# Shaping a nanobody against a DUF1902 protein

The target is a DUF1902 domain-containing protein from Eremococcus coleocola, or possibly one domain of it. All structures and outcomes here are a structural model's predictions, plausible but not measured.

Target sequence: MYYYFEKNKGKWHVKLDGKDKDLLDSFLQVEGASFADLIMDAIQEVKTSRQKSEFSGNTFSLNLDSNQALISDELGEQEIKLTSQDFISIFLFWSRLSRR

Starting nanobody: QVQLQESGGGLVQPGGSLRLSCAASGRIFSDDFMSWFRQAPGKEREFVAVAPGSGGIQFYADSVQGRFTVSRDDAKNTVYLQMNSLKPEDTAVYYCAILTLESISSDSTYWGQGTQVTVSS

The two are predicted to dock like this:
């Protein structure tokens, strides 16, 4: 499983293995800018304490521990798992690209 | 003082290969994002590739995925870009950039001076 970054209509999107839709990109677009500080708090909690952390946004939730990141929609019907290292790298780099 | 020095640019035929290097000095960047951007004439600077620190997965712009490979040698504080199957649209000035992870609220980006890549018959 691998990720790409694509700029579309002035916004950066992450794409998964050539698929047009994925839950990670939707999470970033819906929650990433509005709740960046809270998501960063969850990341810092895992990095400093090695304990689980959670973020719940308007549409998606993030469950994070030292090994895995789990993103799910509000109904738990769709989810994606990736390593916590990959999620943190993707989120931080996406945030840097998207900052004006 | 942080300095970034790119090298390896030049003129190459379509379908050819080039390898860019960017040596950083003045600070160790093993935990930071080492990346490549490019700017074609008349266009905005665009993302090409990034090598996150600490064994993270590399990311690429869609336009170069499968053709370009970014890598880093932390012992030499250096990032590389292997460019294969080059096309005329890859013609640009390529910039090394290091984005620090010290704070997401800090907009600390270090840029090199750039190296020209020209893909033409």
């Amino acid at each position: 499983m691998y990720y790409y970054f694509e700029k579309n209509k002035g916004k950066w999107h992450v794409k998964l293995d050539g698929k047009d839709k994925d839950l990670l990109d939707s999470f970033l677009q819906v929650e990433g800018a509005s709740f960046a500080d809270l998501i960063m708090d969850a990341i810092q909690e895992v990095k400093t304490s090695r304990q689980k952390s959670e973020f719940s946004g308007n549409t998606f939730s993030l469950n994070l521990d030292s090994n895995q990141a789990l993103i799910s929609d509000e109904l738990g019907e769709q989810e994606i798992k990736l390593t916590s290292q990959d999620f943190i790298s993707i989120f931080l780099f996406w945030s840097r690209l998207s900052r004006r | 003082q942080v300095q970034l020095q790119e090298s390896g640019g030049g003129l190459v035929q379509p379908g050819g290969s080039l390898r860019l290097s960017c040596a950083a000095s003045g600070r160790i960047f093993s935990d930071d994002f080492m990346s490549w951007f490019r700017q074609a004439p008349g266009k905005e600077r665009e993302f090409v590739a990034v090598a996150p620190g600490s064994g993270g997965i590399q990311f690429y712009a869609d336009s170069v995925q499968g053709r370009f490979t970014v890598s880093r040698d932390d012992a030499k504080n250096t990032v590389y870009l292997q460019m294969n199957s080059l096309k005329p649209e890859d013609t640009a000035v390529y910039y090394c950039a290091i984005l620090t992870l010290e704070s997401i609220s800090s907009d600390s980006t270090y840029w090199g001076q750039g190296t020209q890549v020209t893909v033409s018959s």

Residues are numbered sequentially along each chain, without an antibody scheme. The nanobody lies across a target helix, with its F33, F47, V50 and L99 gathered around the target's F93. Its F59 rests between that helix and a strand, touching the target's Y3, F5, S89 and I90, while its Y60 and D62 form backbone hydrogen bonds with F5. CDR3 reaches the target's M40, L92, R96 and R99.

Every replacement is in the nanobody, and each step is made from, and compared with, the best design so far.

## Step 1: S106N

S106, in CDR3, only grazes the target's R96. With asparagine, predicted binding is about the same. The new residue makes a backbone hydrogen bond to the target's R99, and the nanobody's E44 pairs with the target's K7, but serine stays.

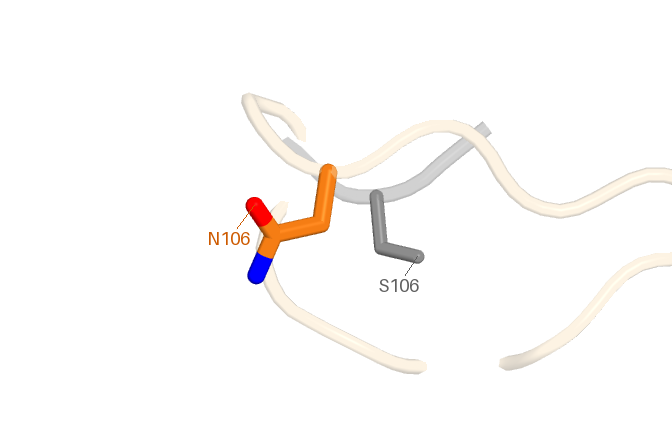
S106N, with the old side chain gray and the new one orange; target residues, blue in these close-ups, are too distant to appear. Throughout, dashed lines are the polar contacts of just the one model drawn; only those that persist from model to model count as bonds in the text.

## Step 2: T100L

T100, also in CDR3, hydrogen-bonds through its backbone to the target's R96. The variant is expected to bind about equally well and is not kept. Leucine retains the bond, which needs no particular side chain.

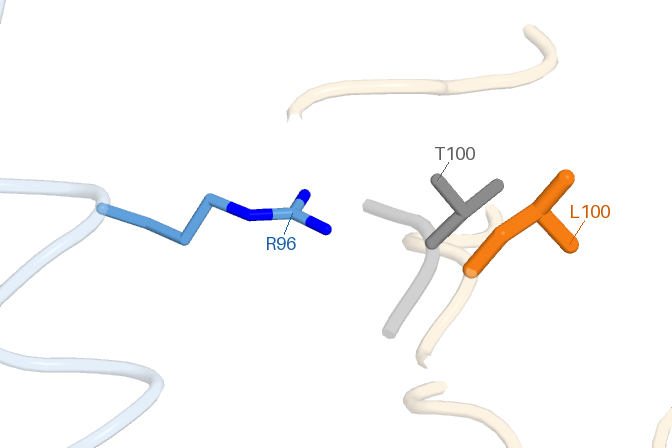
T100L beside the target's R96.

## Step 3: F33Y + S106F + D107V

F33, in CDR1, lies against the target's S89, L92 and F93. S106 skims R96, and D107 has no lasting contact. This combination is predicted to bind worse and is dropped. Y33 keeps the same neighbors, V107 reaches the target's L92, and F106 finds no partner. A hydroxyl in a greasy patch could be costly, but the contacts reveal no clear cause.

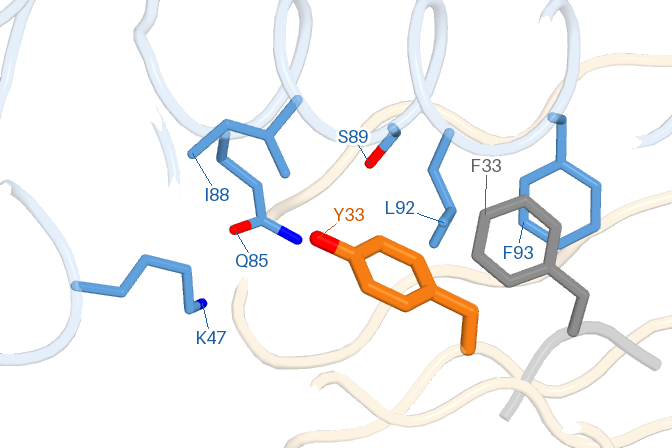
F33Y with the target's S89, L92 and F93.

## Step 4: I57T + S105Y

I57, in CDR2, leans on the target's D86, while S105 in CDR3 brushes R99. The result is expected to be a stronger binder, and both replacements carry forward. T57 hydrogen-bonds to D86, and Y105 has no steady contact here. A hydroxyl probably suits the carboxylate better than a hydrocarbon does, though this step cannot divide the credit.

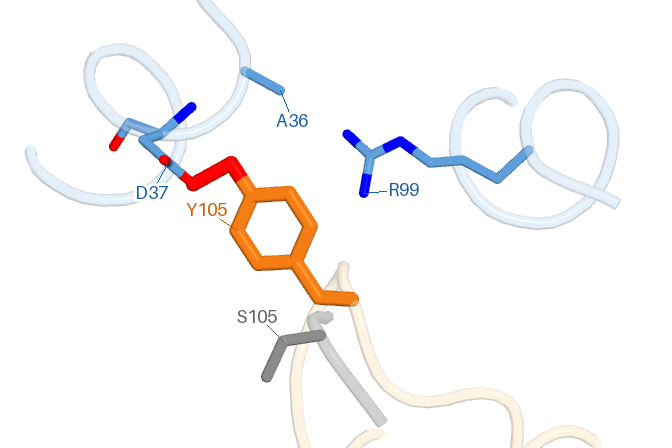
S105Y near the target's A36, D37 and R99.

## Step 5: L101F + I104E + T109D

In CDR3, L101 lightly touches the target's L92, I104 sits against M40 and L92, and T109 grazes R96. Predicted binding hardly moves, so none is kept. F101 covers the target's L92 and R96, and D109 forms a salt bridge with R96, but E104 loses its hold on the hydrophobic surface. Gains and losses may cancel.

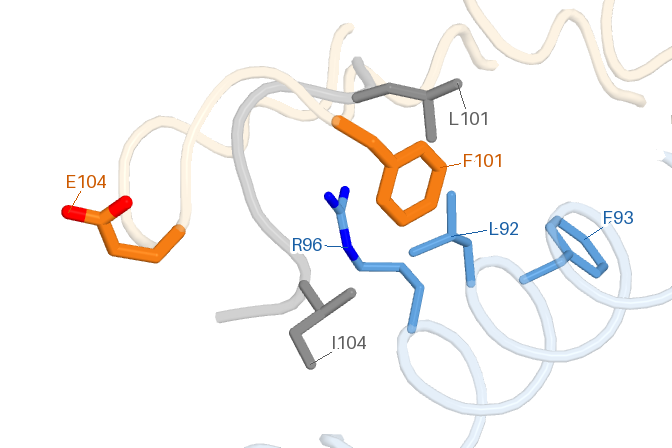
I104E and L101F near the target's L92, F93 and R96, with the old binder laid onto the new pose.

## Step 6: G56A

G56, in CDR2, just reaches the target's Q85. Alanine is predicted to bind better and joins the design. It nestles against Q85, and the nanobody's T57 gains a backbone hydrogen bond to D86, although S54 loses its own to Q85. The methyl group probably fills a small gap and may steady the loop.

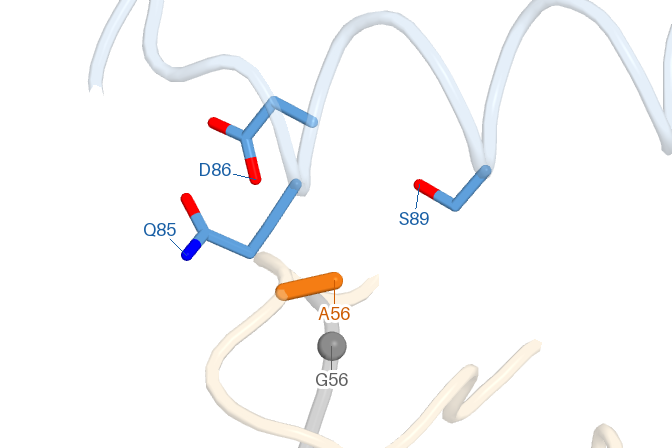
G56A with the target's Q85, D86 and S89.

## Step 7: S54Y + F59W + Y105A

S54, in CDR2, skims the target's Q85. F59 contacts Y3, F5, S89, I90 and F93, and Y105 by now hydrogen-bonds to the target's D37. The variant is expected to be a much weaker binder and is discarded. W59 keeps the same neighbors, but the nanobody's Y60 and D62 lose their backbone bonds to F5, perhaps because the larger ring pries the chains apart. A105 also gives up D37, and Y54 adds no contact.

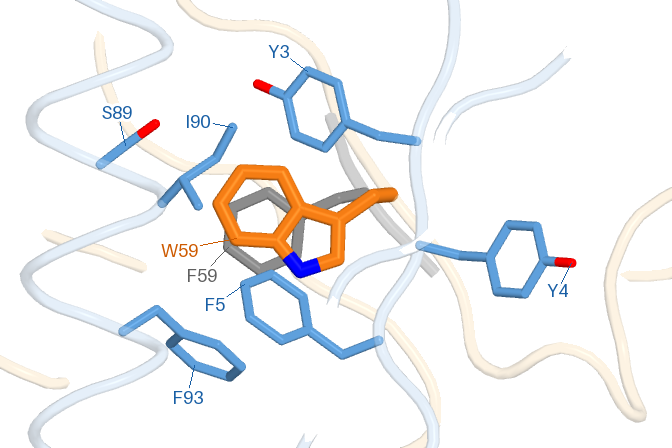
F59W among the target's Y3, F5, S89, I90 and F93.

## Step 8: S54T + F59Y + L99P

S54 and F59 start as in step 7, and L99, in CDR3, rests on the target's F93. Binding is predicted to be far worse, and all three are rejected. The model cannot place the nanobody reliably, so there are no contacts to interpret. Proline may distort the base of CDR3, but its effect is not isolated.

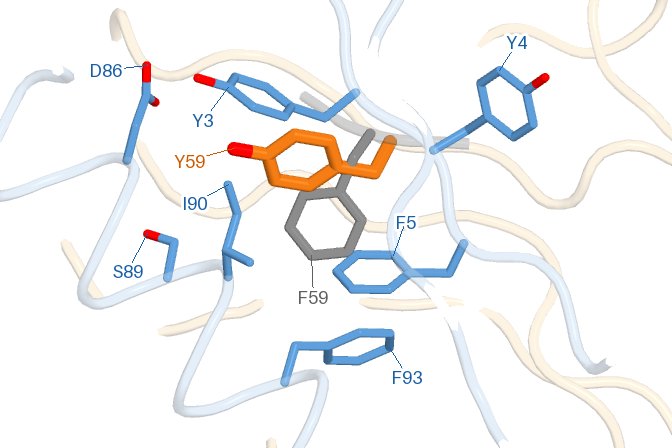
F59Y with the target's Y3, F5, D86 and I90.

## Step 9: L101F + I104V + D107A

L101 now meets the target's L92 and R96. I104 touches A36, M40 and F91, with a backbone bond to R99, and D107 forms salt bridges with R96 and R99. The trio gives what is expected to be a stronger binder, the new best design so far. F101 lies on the target's L92 and R96, V104 shifts to M40, Q44 and K47, and A107 bonds to R96 through its backbone. A better-fitting loop seems to outweigh the lost salt bridges.

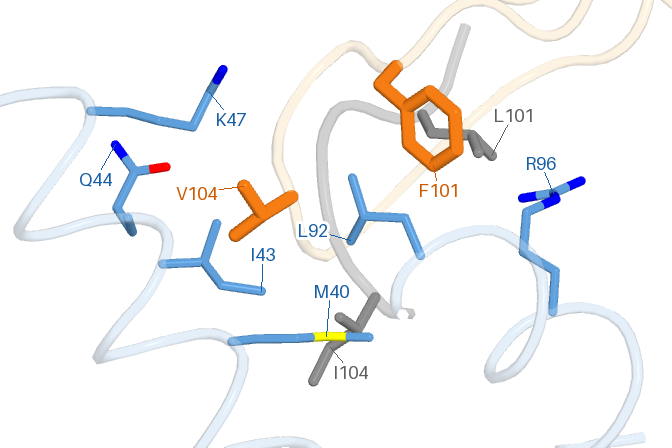
I104V and L101F with the target's M40, Q44, K47, L92 and R96, the old binder laid onto the new pose.

## Step 10: F101L

F101 spans the target's L92 and R96. With leucine restored, the design is predicted to bind much worse, so phenylalanine stays. L101 loses R96 and only brushes L92. In this version of the loop, the broad ring probably covers surface that leucine cannot.

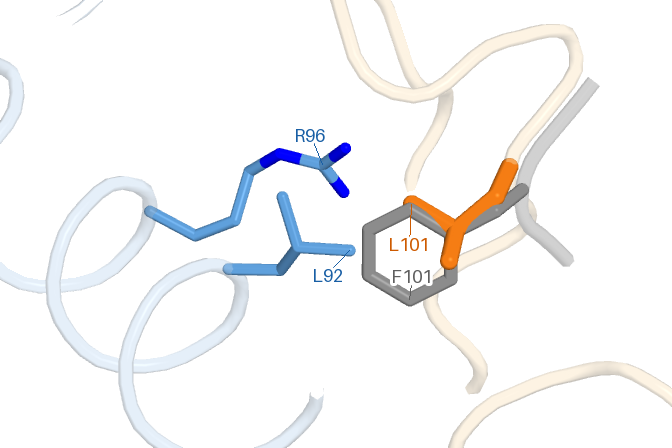
F101L beside the target's L92 and R96.

## Step 11: F59I + Y105M + A107D

F59 sits between the target's strand and helix, Y105 now touches M40 and hydrogen-bonds to D41, and A107 bonds to R96. A weaker binder is expected, and the set is dropped. I59 misses the target's S89 and F93, M105 has no steady partner, and the nanobody's V104 leaves Q44 and K47. D107 regains its salt bridges, which apparently cannot make up for these losses.

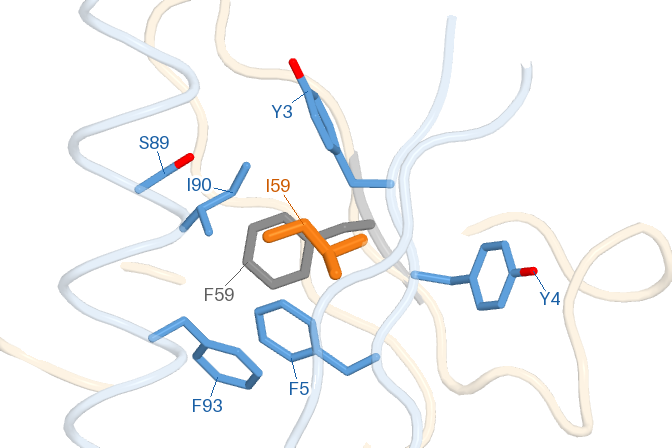
F59I with the target's Y3, Y4, F5 and I90.

## Step 12: F101E + Y105F + A107D

F101 covers the target's L92 and R96, Y105 holds M40 and D41, and A107 lies against R96. This variant is predicted to bind far worse and goes no further. E101 pairs with the target's K47 and D107 with R96, but F105 cannot hydrogen-bond to D41, and the nanobody's V104 loses M40, Q44 and K47. Charge pairs again look like a poor trade for close packing.

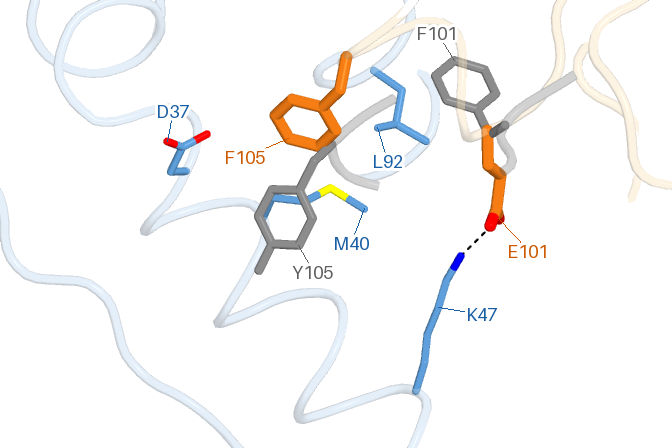
Y105F and F101E near the target's D37, M40, K47 and L92, with the old binder laid onto the new pose.

## Step 13: T57I

T57 touches the target's Y3 and hydrogen-bonds to D86 through both backbone and side chain. Going back to isoleucine is expected to give a weaker binder, so threonine remains. I57 keeps the packing and the backbone bond but has no hydroxyl, which suggests that this group contributed in step 4.

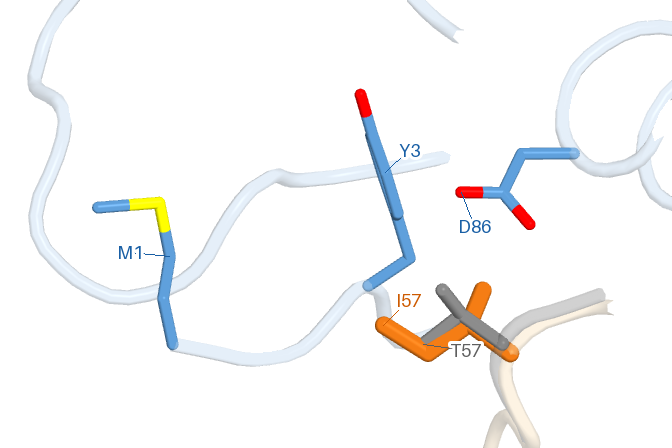
T57I with the target's M1, Y3 and D86.

## Step 14: F33L + S54Y + F101L

F33 contacts the target's S89 and F93, S54 grazes Q85, and F101 rests on L92 and R96. The design is predicted to bind worse and is set aside. L33 loses the target's S89, Y54 gains nothing, and both L101 and A107 let go of R96. This fits step 10, though the contacts don't explain why the drop is smaller here.

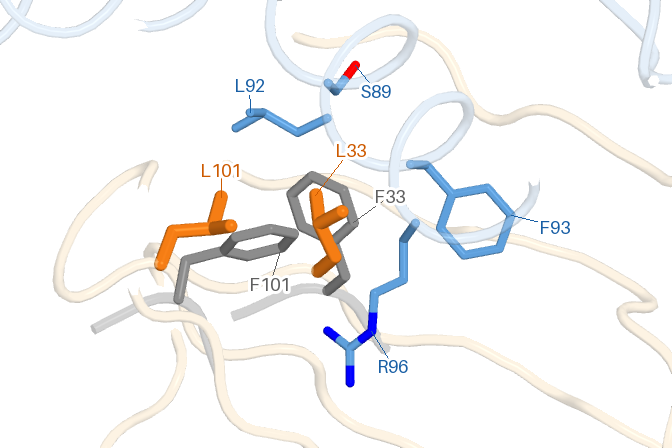
F33L and F101L with the target's S89, L92, F93 and R96.

## Step 15: T57S + F59E

T57 bonds to the target's D86, and F59 lies among Y3, F5, S89, I90 and F93. A far weaker binder is expected, and neither replacement is kept. No dependable binding pose emerges. Serine retains a hydroxyl, so the likelier problem is glutamate, which would bring a negative charge into a hydrophobic pocket beside D86.

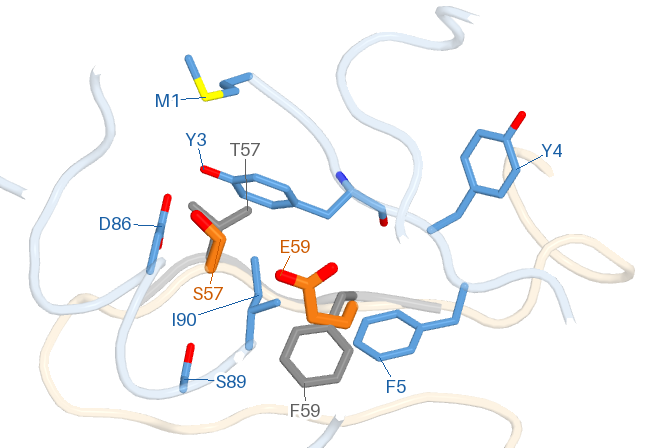
F59E and T57S near the target's Y3, F5, D86 and I90, with the variant laid onto the earlier design's pose.

## Step 16: Q58T + F59Y + S108T

Q58 in CDR2 and S108 in CDR3 make no lasting target contact, while F59 occupies its pocket. This design is predicted to bind better and becomes the best so far. Y59 stays against the target's Y3, F5 and I90 and adds a hydrogen bond to D86, although the nanobody's A56 and T57 lose some contacts. Neither new threonine holds the target, so tyrosine is the plausible, unproven source of the gain. The drop in step 8 then probably came from its companions.

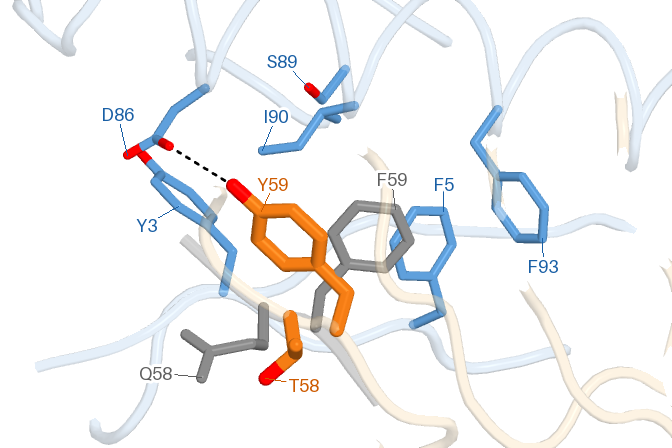
F59Y and Q58T with the target's Y3, F5, D86 and I90.

## Step 17: Y59F + L99K

Y59 hydrogen-bonds to the target's D86, and L99 lies on F93 and R96. The pair is expected to make a much weaker binder and is not adopted. F59 loses the D86 bond, K99 keeps only R96, and the nanobody's S35 and F37 also leave F93. Phenylalanine served in earlier designs, so a positive charge beside R96, at the edge of the hydrophobic core, is probably the larger cost.

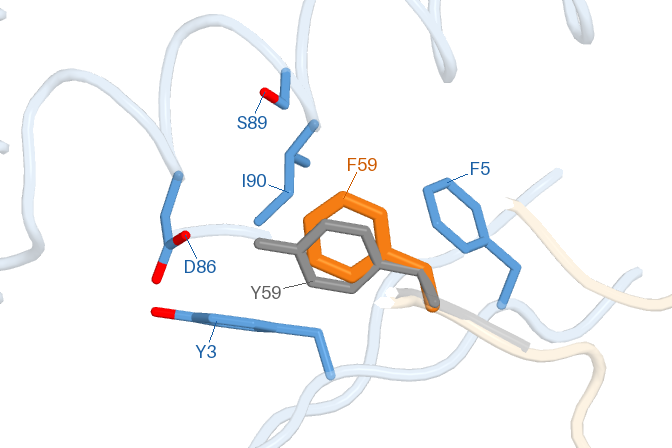
Y59F with the target's Y3, F5, D86, S89 and I90.

## The resulting design

The best design overall comes from step 16. It carries G56A + I57T + Q58T + F59Y + L101F + I104V + S105Y + D107A + S108T and is predicted to bind far better than the start, with a confidently modelled interface.

Final nanobody: QVQLQESGGGLVQPGGSLRLSCAASGRIFSDDFMSWFRQAPGKEREFVAVAPGSGATTYYADSVQGRFTVSRDDAKNTVYLQMNSLKPEDTAVYYCAILTFESVYSATTYWGQGTQVTVSS

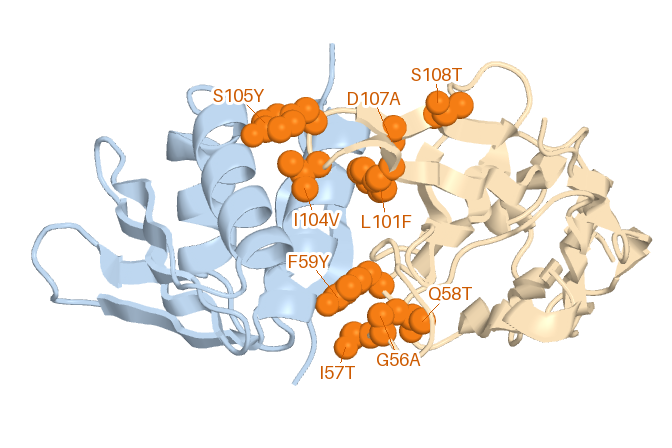
The final complex, with the target pale blue, the nanobody pale orange and side chains that differ from the start as orange spheres.

## What this target wants

The predictions favor a hydrophobic cover over the target's F93, supplied by the nanobody's F33, F37, F47, V50 and L99, together with backbone pairing from Y60 and D62 to the target's F5. In CDR2, they favor alanine at 56, threonine at 57 and a tyrosine or phenylalanine ring at 59, with hydroxyls offered to the target's D86.

In CDR3, the clearest preference is phenylalanine at 101, over the target's L92. The favored loop also has valine at 104 against the target's M40, tyrosine at 105 bonding to D41, and alanine at 107 beside R96, though these were only changed in combination.

The predictions argue against a charge or proline at 99, glutamate at 59 or 101, and tryptophan or isoleucine at 59, again on evidence from combined replacements. Above all, they discourage giving up close packing to gain a salt bridge.